# Fitting a helical minibinder to a loop-rich site

A site made largely of loops poses a chemical problem: a binder must cover its hydrophobic side chains while finding partners for the polar backbone groups between them. Here that site belongs to the small subunit of glycerol dehydratase reactivation factor from Brachyspira.

Target sequence: MDIPSIIIYDLGNTDSKLMDQVLYGIEEEGIPYIFEKKEIGEYRDVKEASYKAAVASQLSVGVAADNEYIAVHYANLDENTPLFFYPVKSMNIQNMRSVGANSARLVKGIYFILND

Starting minibinder, 93 residues: SRAQRLLNIFAPMFVLVDKLVEVLANGGDEEAIKEIFEKAKGNVEDARKYGFSEKEIEEQLDIFRKLFELKNSGKDKEYKKLYKDYVKFYANN

Modelled complex:
Amino acid sequence: MDIPSIIIYDLGNTDSKLMDQVLYGIEEEGIPYIFEKKEIGEYRDVKEASYKAAVASQLSVGVAADNEYIAVHYANLDENTPLFFYPVKSMNIQNMRSVGANSARLVKGIYFILND
Amino acid sequence: SRAQRLLNIFAPMFVLVDKLVEVLANGGDEEAIKEIFEKAKGNVEDARKYGFSEKEIEEQLDIFRKLFELKNSGKDKEYKKLYKDYVKFYANN
Repeated sequence: MDIPSIIIYDLGNTDSKLMDQVLYGIEEEGIPYIFEKKEIGEYRDVKEASYKAAVASQLSVGVAADNEYIAVHYANLDENTPLFFYPVKSMNIQNMRSVGANSARLVKGIYFILND
Repeated sequence: SRAQRLLNIFAPMFVLVDKLVEVLANGGDEEAIKEIFEKAKGNVEDARKYGFSEKEIEEQLDIFRKLFELKNSGKDKEYKKLYKDYVKFYANN
């Protein structure tokens, strides 16, 4: 794939409706993405997976989620310190969509949508 | 939390720091530099909208200026430590 894209890794046992919202948020901001389902156990956790996604991304931004957490990572960070790290059970449709939009806004270097 | 709101507002500055280092390494295109600073200005304006004081904003800008100086000087260990400390403090408080 030649198109620089945000990479999103789905580590399994995720809520597909919430994961769709992440993708919609990225689409609304006009940044290409690659979504991949990964094998259960392929990564230790979302921190590793989002870091690896960020390093693989030509846009240097990676997202990963499992049944417990979602993380947004940037390739220049330390692997164990994602930029954003949220328990999935605290998330709803609106703030999952904002995670996607803000991943794209991170690529653009512009300020984030803030959900109160 | 207030710290998490600061992180959300200023986190895009990490990308802007990286872009600035890259632009300066590749000849210092004036239009690219102007675009970077206009985006940083947007982050500051957003912080004002959310009620952060000028002192709080200046403290954030000082951190990102130090991150720029470290990365631009090739002090990668120091850069990563400051970055790690910043994210851990503001994301977890």

All structures and binding outcomes here come from computed models of the complex, not from measurement. Each design makes one edit to the baseline, the best variant so far, and is compared with it.

## Design 1: D46Q

Problem: Binder Asp46, on helix 2, rests against target Tyr111. What does an uncharged glutamine do here?

Solution: The edit is computed to be strongly favorable and enters the baseline. Gln46 keeps the contact, while binder Asn8 and Asn43 gain hydrogen bonds to the backbone of target Phe112 and Gly109, respectively. A longer, neutral side chain probably suits the aromatic ring better than a carboxylate, which is costly to strip of water.

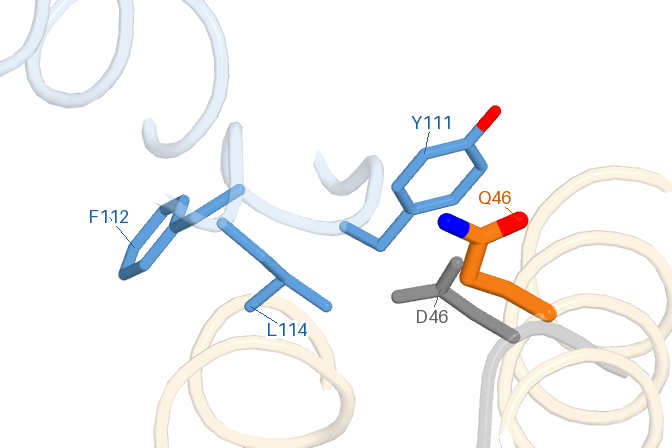
D46Q, with the old side chain gray, the new one orange, and target Tyr111, Phe112 and Leu114 blue. These views use one predicted model apiece and draw its polar contacts as dashes; the text counts only contacts that most of the models share.

## Design 2: P12Y

Problem: Binder Pro12, on helix 1, nestles against the target loop from Gly109 to Phe112. How does tyrosine compare?

Solution: Tyrosine is computed to be strongly unfavorable, so proline stays. The model cannot place this design reliably, leaving no new contacts to interpret. The large ring may simply not fit against the loop.

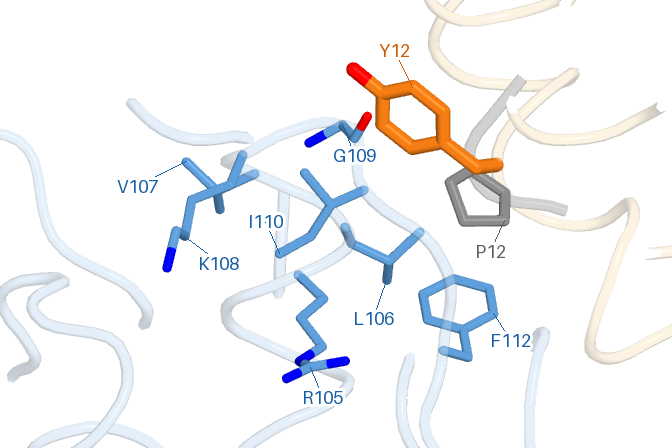
P12Y beside target Arg105 through Ile110 and Phe112.

## Design 3: N43Y

Problem: Binder Asn43, on helix 2, hydrogen-bonds to the backbone of target Gly109 and Tyr111 and touches Ile110. What happens with tyrosine?

Solution: This design is computed to be strongly unfavorable and is dropped. Tyr43 touches the same loop but loses the Tyr111 bond, and binder Asn8 loses its backbone pairing with target Phe112. Despite gains elsewhere, the ring seems to disturb a network that the small amide supports.

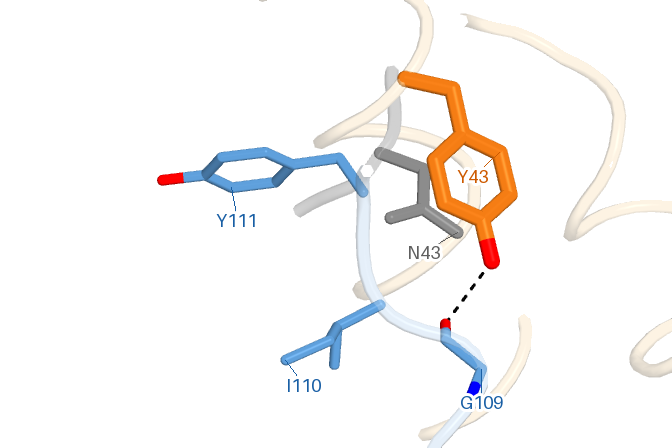
N43Y with target Gly109, Ile110 and Tyr111.

## Design 4: K84R

Problem: Binder Lys84, on helix 4, lies against target Thr81. Does arginine change anything?

Solution: The swap is computed to be neutral, and the baseline stands. Arg84 forms a salt bridge with target Asp78, whose benefit may be offset by the cost of ordering a long side chain.

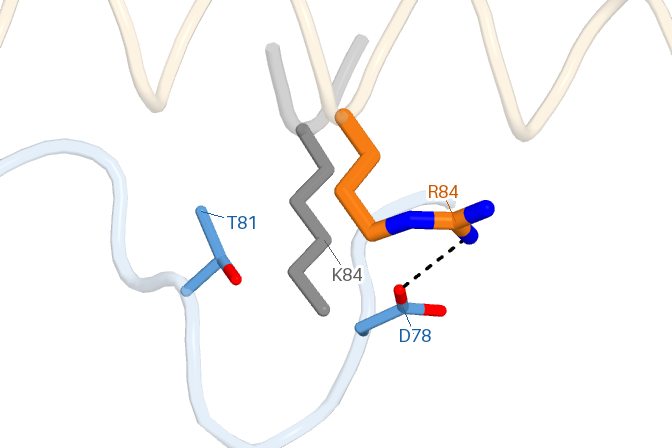
K84R near target Asp78 and Thr81.

## Design 5: R5Y

Problem: Binder Arg5, on helix 1, forms a salt bridge with target Asp116. What follows when tyrosine removes the charge?

Solution: Predicted binding is about the same, and arginine remains. Tyr5 hydrogen-bonds to Asp116 instead, suggesting that the charge pair is dispensable.

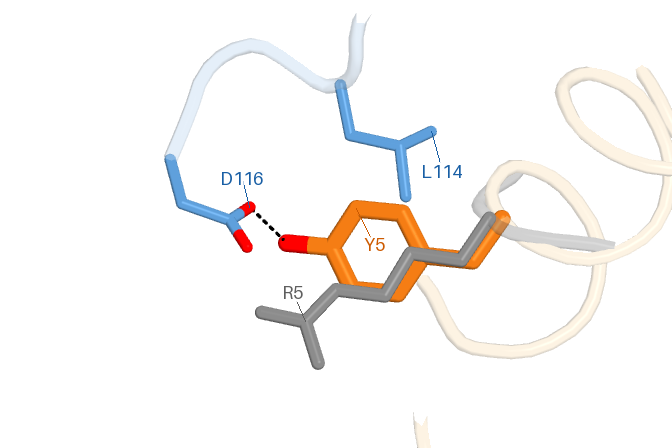
R5Y with target Leu114 and Asp116.

## Design 6: V15L

Problem: Binder Val15, on helix 1, sits against target Tyr74 and Leu106. How does the larger leucine fare?

Solution: Leucine is computed to be neutral and is not kept. It also reaches target Val107, but binder Lys19 loses its hydrogen bond to that residue's backbone. The gain and loss plausibly cancel.

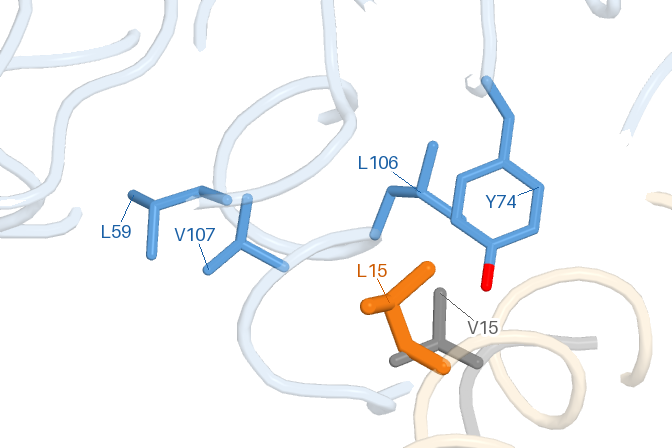
V15L among target Leu59, Tyr74, Leu106 and Val107.

## Design 7: L16Y

Problem: Binder Leu16, on helix 1, touches target Gly109. What does a ring bearing a hydroxyl do here?

Solution: The edit is computed to be unfavorable, so leucine stays. Tyr16 hydrogen-bonds to the backbone of target Lys108 and Gly109, but binder Lys19 and Lys39 lose their own bonds to the target backbone. The newcomer apparently gains at its neighbors' expense.

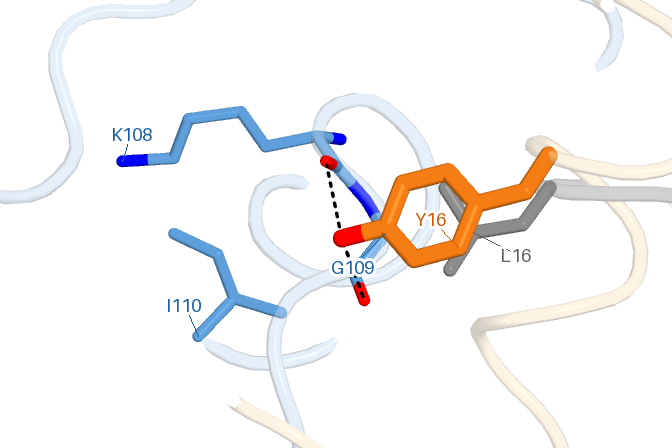
L16Y beside target Lys108, Gly109 and Ile110.

## Design 8: K80R

Problem: Binder Lys80, on helix 4, only grazes target Asn76. What is the effect of arginine?

Solution: The computed result is essentially a tie, leaving the baseline unchanged. Arg80 bonds to the backbone of target Asn76 and Leu77, and binder Lys84 gains a salt bridge with target Asp78. These added contacts do not explain the tie.

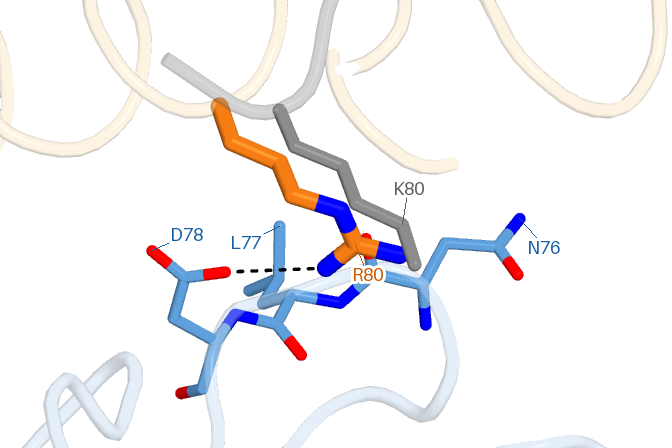
K80R with target Asn76, Leu77 and Asp78.

## Design 9: K84T

Problem: Binder Lys84 touches target Thr81 with a long, charged side chain. How does a short, polar threonine compare?

Solution: Threonine is computed to be favorable and joins D46Q in the baseline. Thr84 keeps the Thr81 contact and hydrogen-bonds to the backbone of target Asp78. Binder Tyr79 and Lys80 settle against target Asn76, and Lys80 bonds to target Tyr51. A shorter side chain may let helix 4 fit this loop more closely.

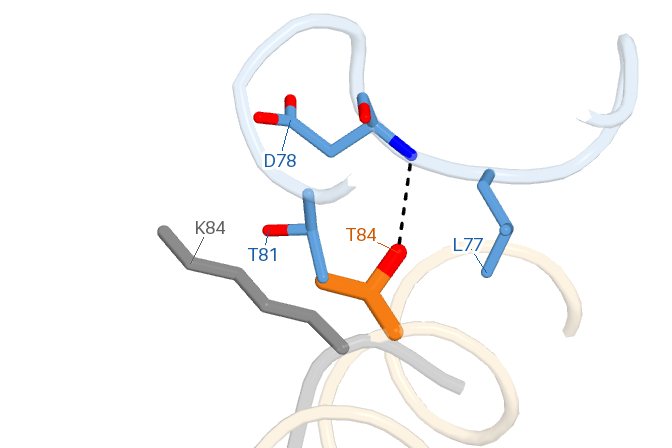
K84T beside target Leu77, Asp78 and Thr81.

## Design 10: Q46M

Problem: Binder Gln46 lies against target Tyr111. What if methionine takes its place?

Solution: This design is computed to be neutral, and glutamine is retained. Met46 touches target Leu114 as well as Tyr111. Methionine and glutamine are both uncharged and longer than aspartate, which likely matters more than the amide itself.

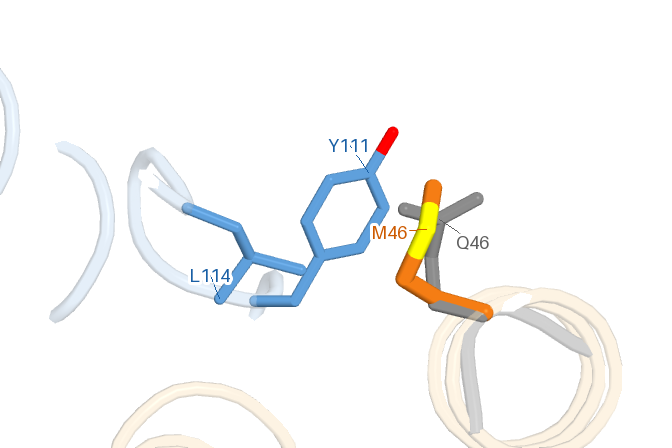
Q46M with target Tyr111 and Leu114.

## Design 11: Y50H

Problem: Binder Tyr50, on helix 2, leans on target Leu114. Does histidine behave differently?

Solution: Modelled binding hardly moves, so tyrosine stays. His50 also meets Leu114, suggesting that either ring offers enough surface.

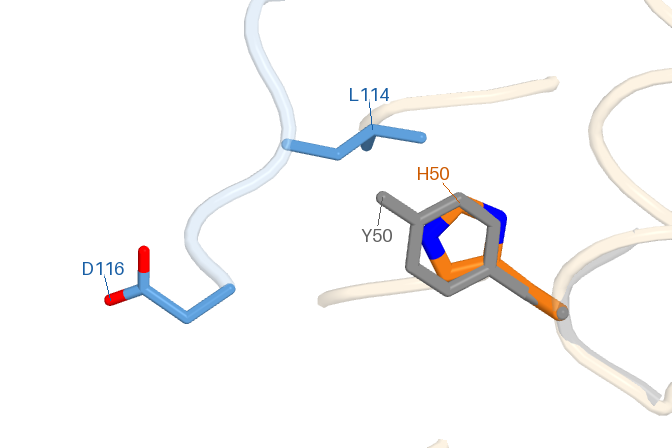
Y50H near target Leu114 and Asp116.

## Design 12: L16Y with K84T present

Problem: Binder Leu16 still touches target Gly109. How does tyrosine fare on the current baseline?

Solution: Again it is computed to be unfavorable and is dropped. Tyr16 bonds to the Gly109 backbone, but now binder Asn43 loses its hold on target Ile110 and Tyr111. Although different neighbors suffer in the two designs, both suggest crowding along this loop.

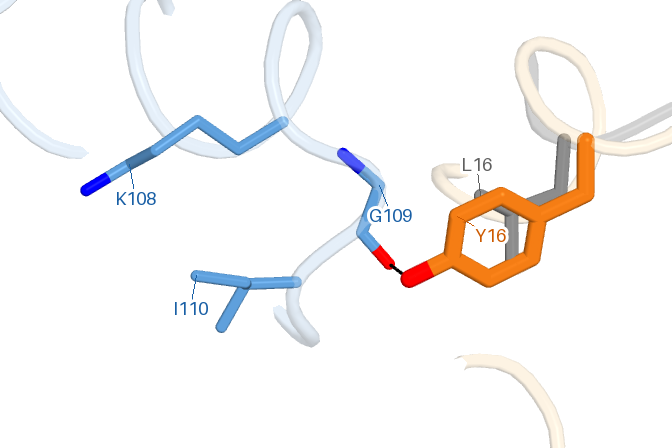
L16Y with target Lys108, Gly109 and Ile110.

## Design 13: R5H

Problem: In the current baseline, binder Arg5 only brushes target Asp116. What does histidine change?

Solution: Histidine is computed to be neutral and is not adopted. It too skims Asp116, while binder Tyr50 loses contact with target Leu114. This end of the interface appears forgiving.

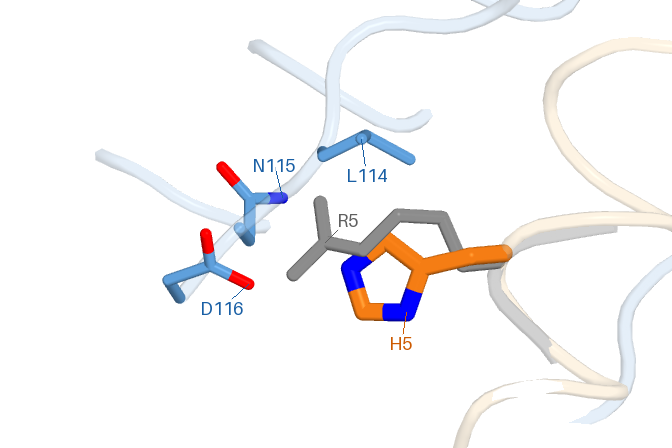
R5H near target Leu114, Asn115 and Asp116.

## Design 14: K80R with K84T present

Problem: Binder Lys80 now hydrogen-bonds to target Tyr51 and touches Asn76 and Leu77. How does arginine compare in this setting?

Solution: No real difference is predicted, and lysine remains. Arg80 keeps the packing but bonds instead to the backbone of target Ala75 and Leu77, probably an even trade of polar partners.

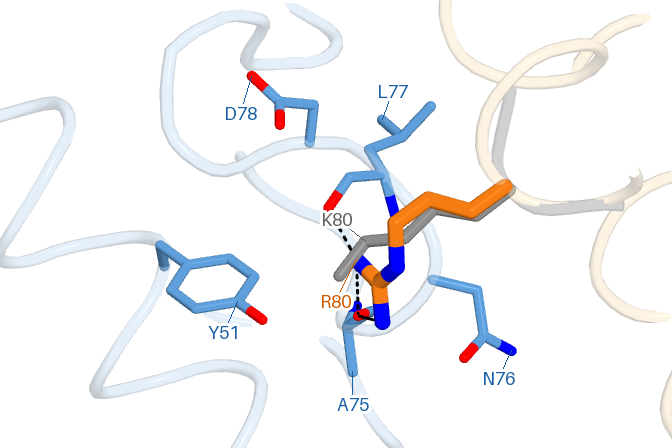
K80R with target Tyr51 and Ala75 through Asp78.

## Design 15: R5S

Problem: Binder Arg5 makes glancing contact with target Asp116. What happens on shortening it to serine?

Solution: The edit is computed to be neutral, leaving the baseline as it is. Ser5 also grazes Asp116, binder Gln46 reaches target Leu114, and binder Lys80 loses its bond to target Tyr51. With such different residues faring alike, position 5 probably contributes little.

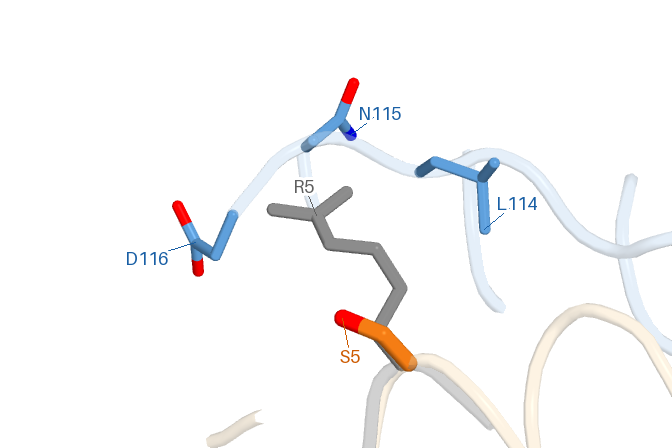
R5S near target Leu114, Asn115 and Asp116.

## Design 16: Y83M

Problem: Binder Tyr83, on helix 4, presses against target Tyr74, Asn76 and Leu77. What does methionine do in its place?

Solution: Methionine is computed to be favorable and enters the baseline. Met83 touches the same residues, binder Phe14 now meets target Tyr74, and binder Tyr79 hydrogen-bonds to target Asn76, though the bond from binder Lys80 to target Tyr51 is lost. A flexible hydrophobic chain may leave its neighbors more room than a rigid ring does.

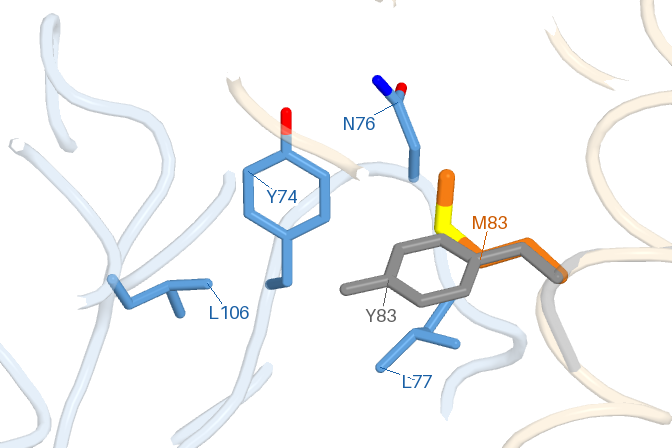
Y83M among target Tyr74, Asn76, Leu77 and Leu106.

## Design 17: T84N

Problem: Binder Thr84 bonds to the backbone of target Asp78 and touches Thr81. How does asparagine compare?

Solution: The exchange is computed to be neutral, so threonine stays. Asn84 keeps the backbone bond and touches target Leu77 instead of Thr81. That shared bond may explain why the two short polar residues fare alike.

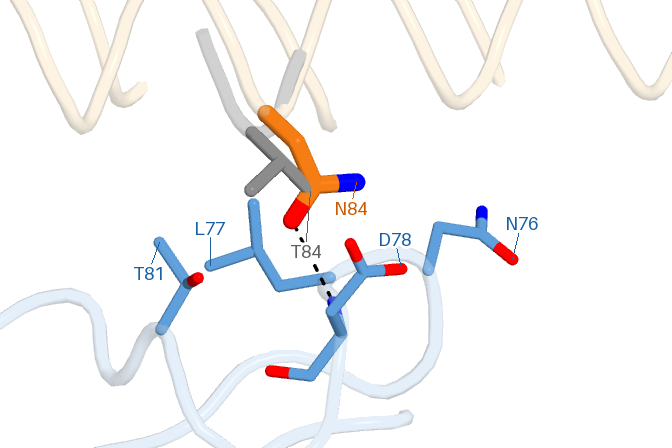
T84N with target Asn76, Leu77, Asp78 and Thr81.

## D46Q, Y83M and K84T together

The best design overall carries these three edits. Relative to the start it is computed to be strongly favorable, and its interface is predicted with confidence.

Final sequence: SRAQRLLNIFAPMFVLVDKLVEVLANGGDEEAIKEIFEKAKGNVEQARKYGFSEKEIEEQLDIFRKLFELKNSGKDKEYKKLMTDYVKFYANN

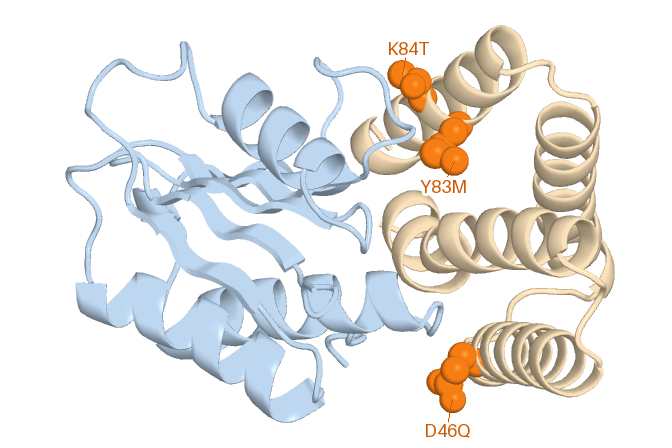
The whole final complex, with the target pale blue, the binder pale orange, and the D46Q, Y83M and K84T side chains as orange spheres.

## What this target wants from a binder

Along target Val107 to Phe112, the predictions favor close packing and hydrogen bonds to the backbone. Binder Pro12 and Leu16 supply the packing, while Asn8, Lys19, Lys39 and Asn43 supply the bonds. Beside target Tyr111, binder position 46 does better with uncharged glutamine or methionine than with aspartate.

Around target Tyr74 to Thr81, the models favor flexible, hydrophobic methionine at binder position 83 and a short polar residue at 84, threonine or asparagine, that reaches the backbone of target Asp78. Binder Phe14 and Val15 cover target Tyr74, and binder Asp18 hydrogen-bonds to it. Binder positions 5, 15, 50 and 80 tolerate the substitutions tried.

The predictions argue against tyrosine at binder positions 12, 16 and 43, where bulk seems to disrupt the fit around target Gly109. They also give little reason to add a salt bridge or hydrogen bond for its own sake, especially when it costs a neighbor its contact with the target backbone.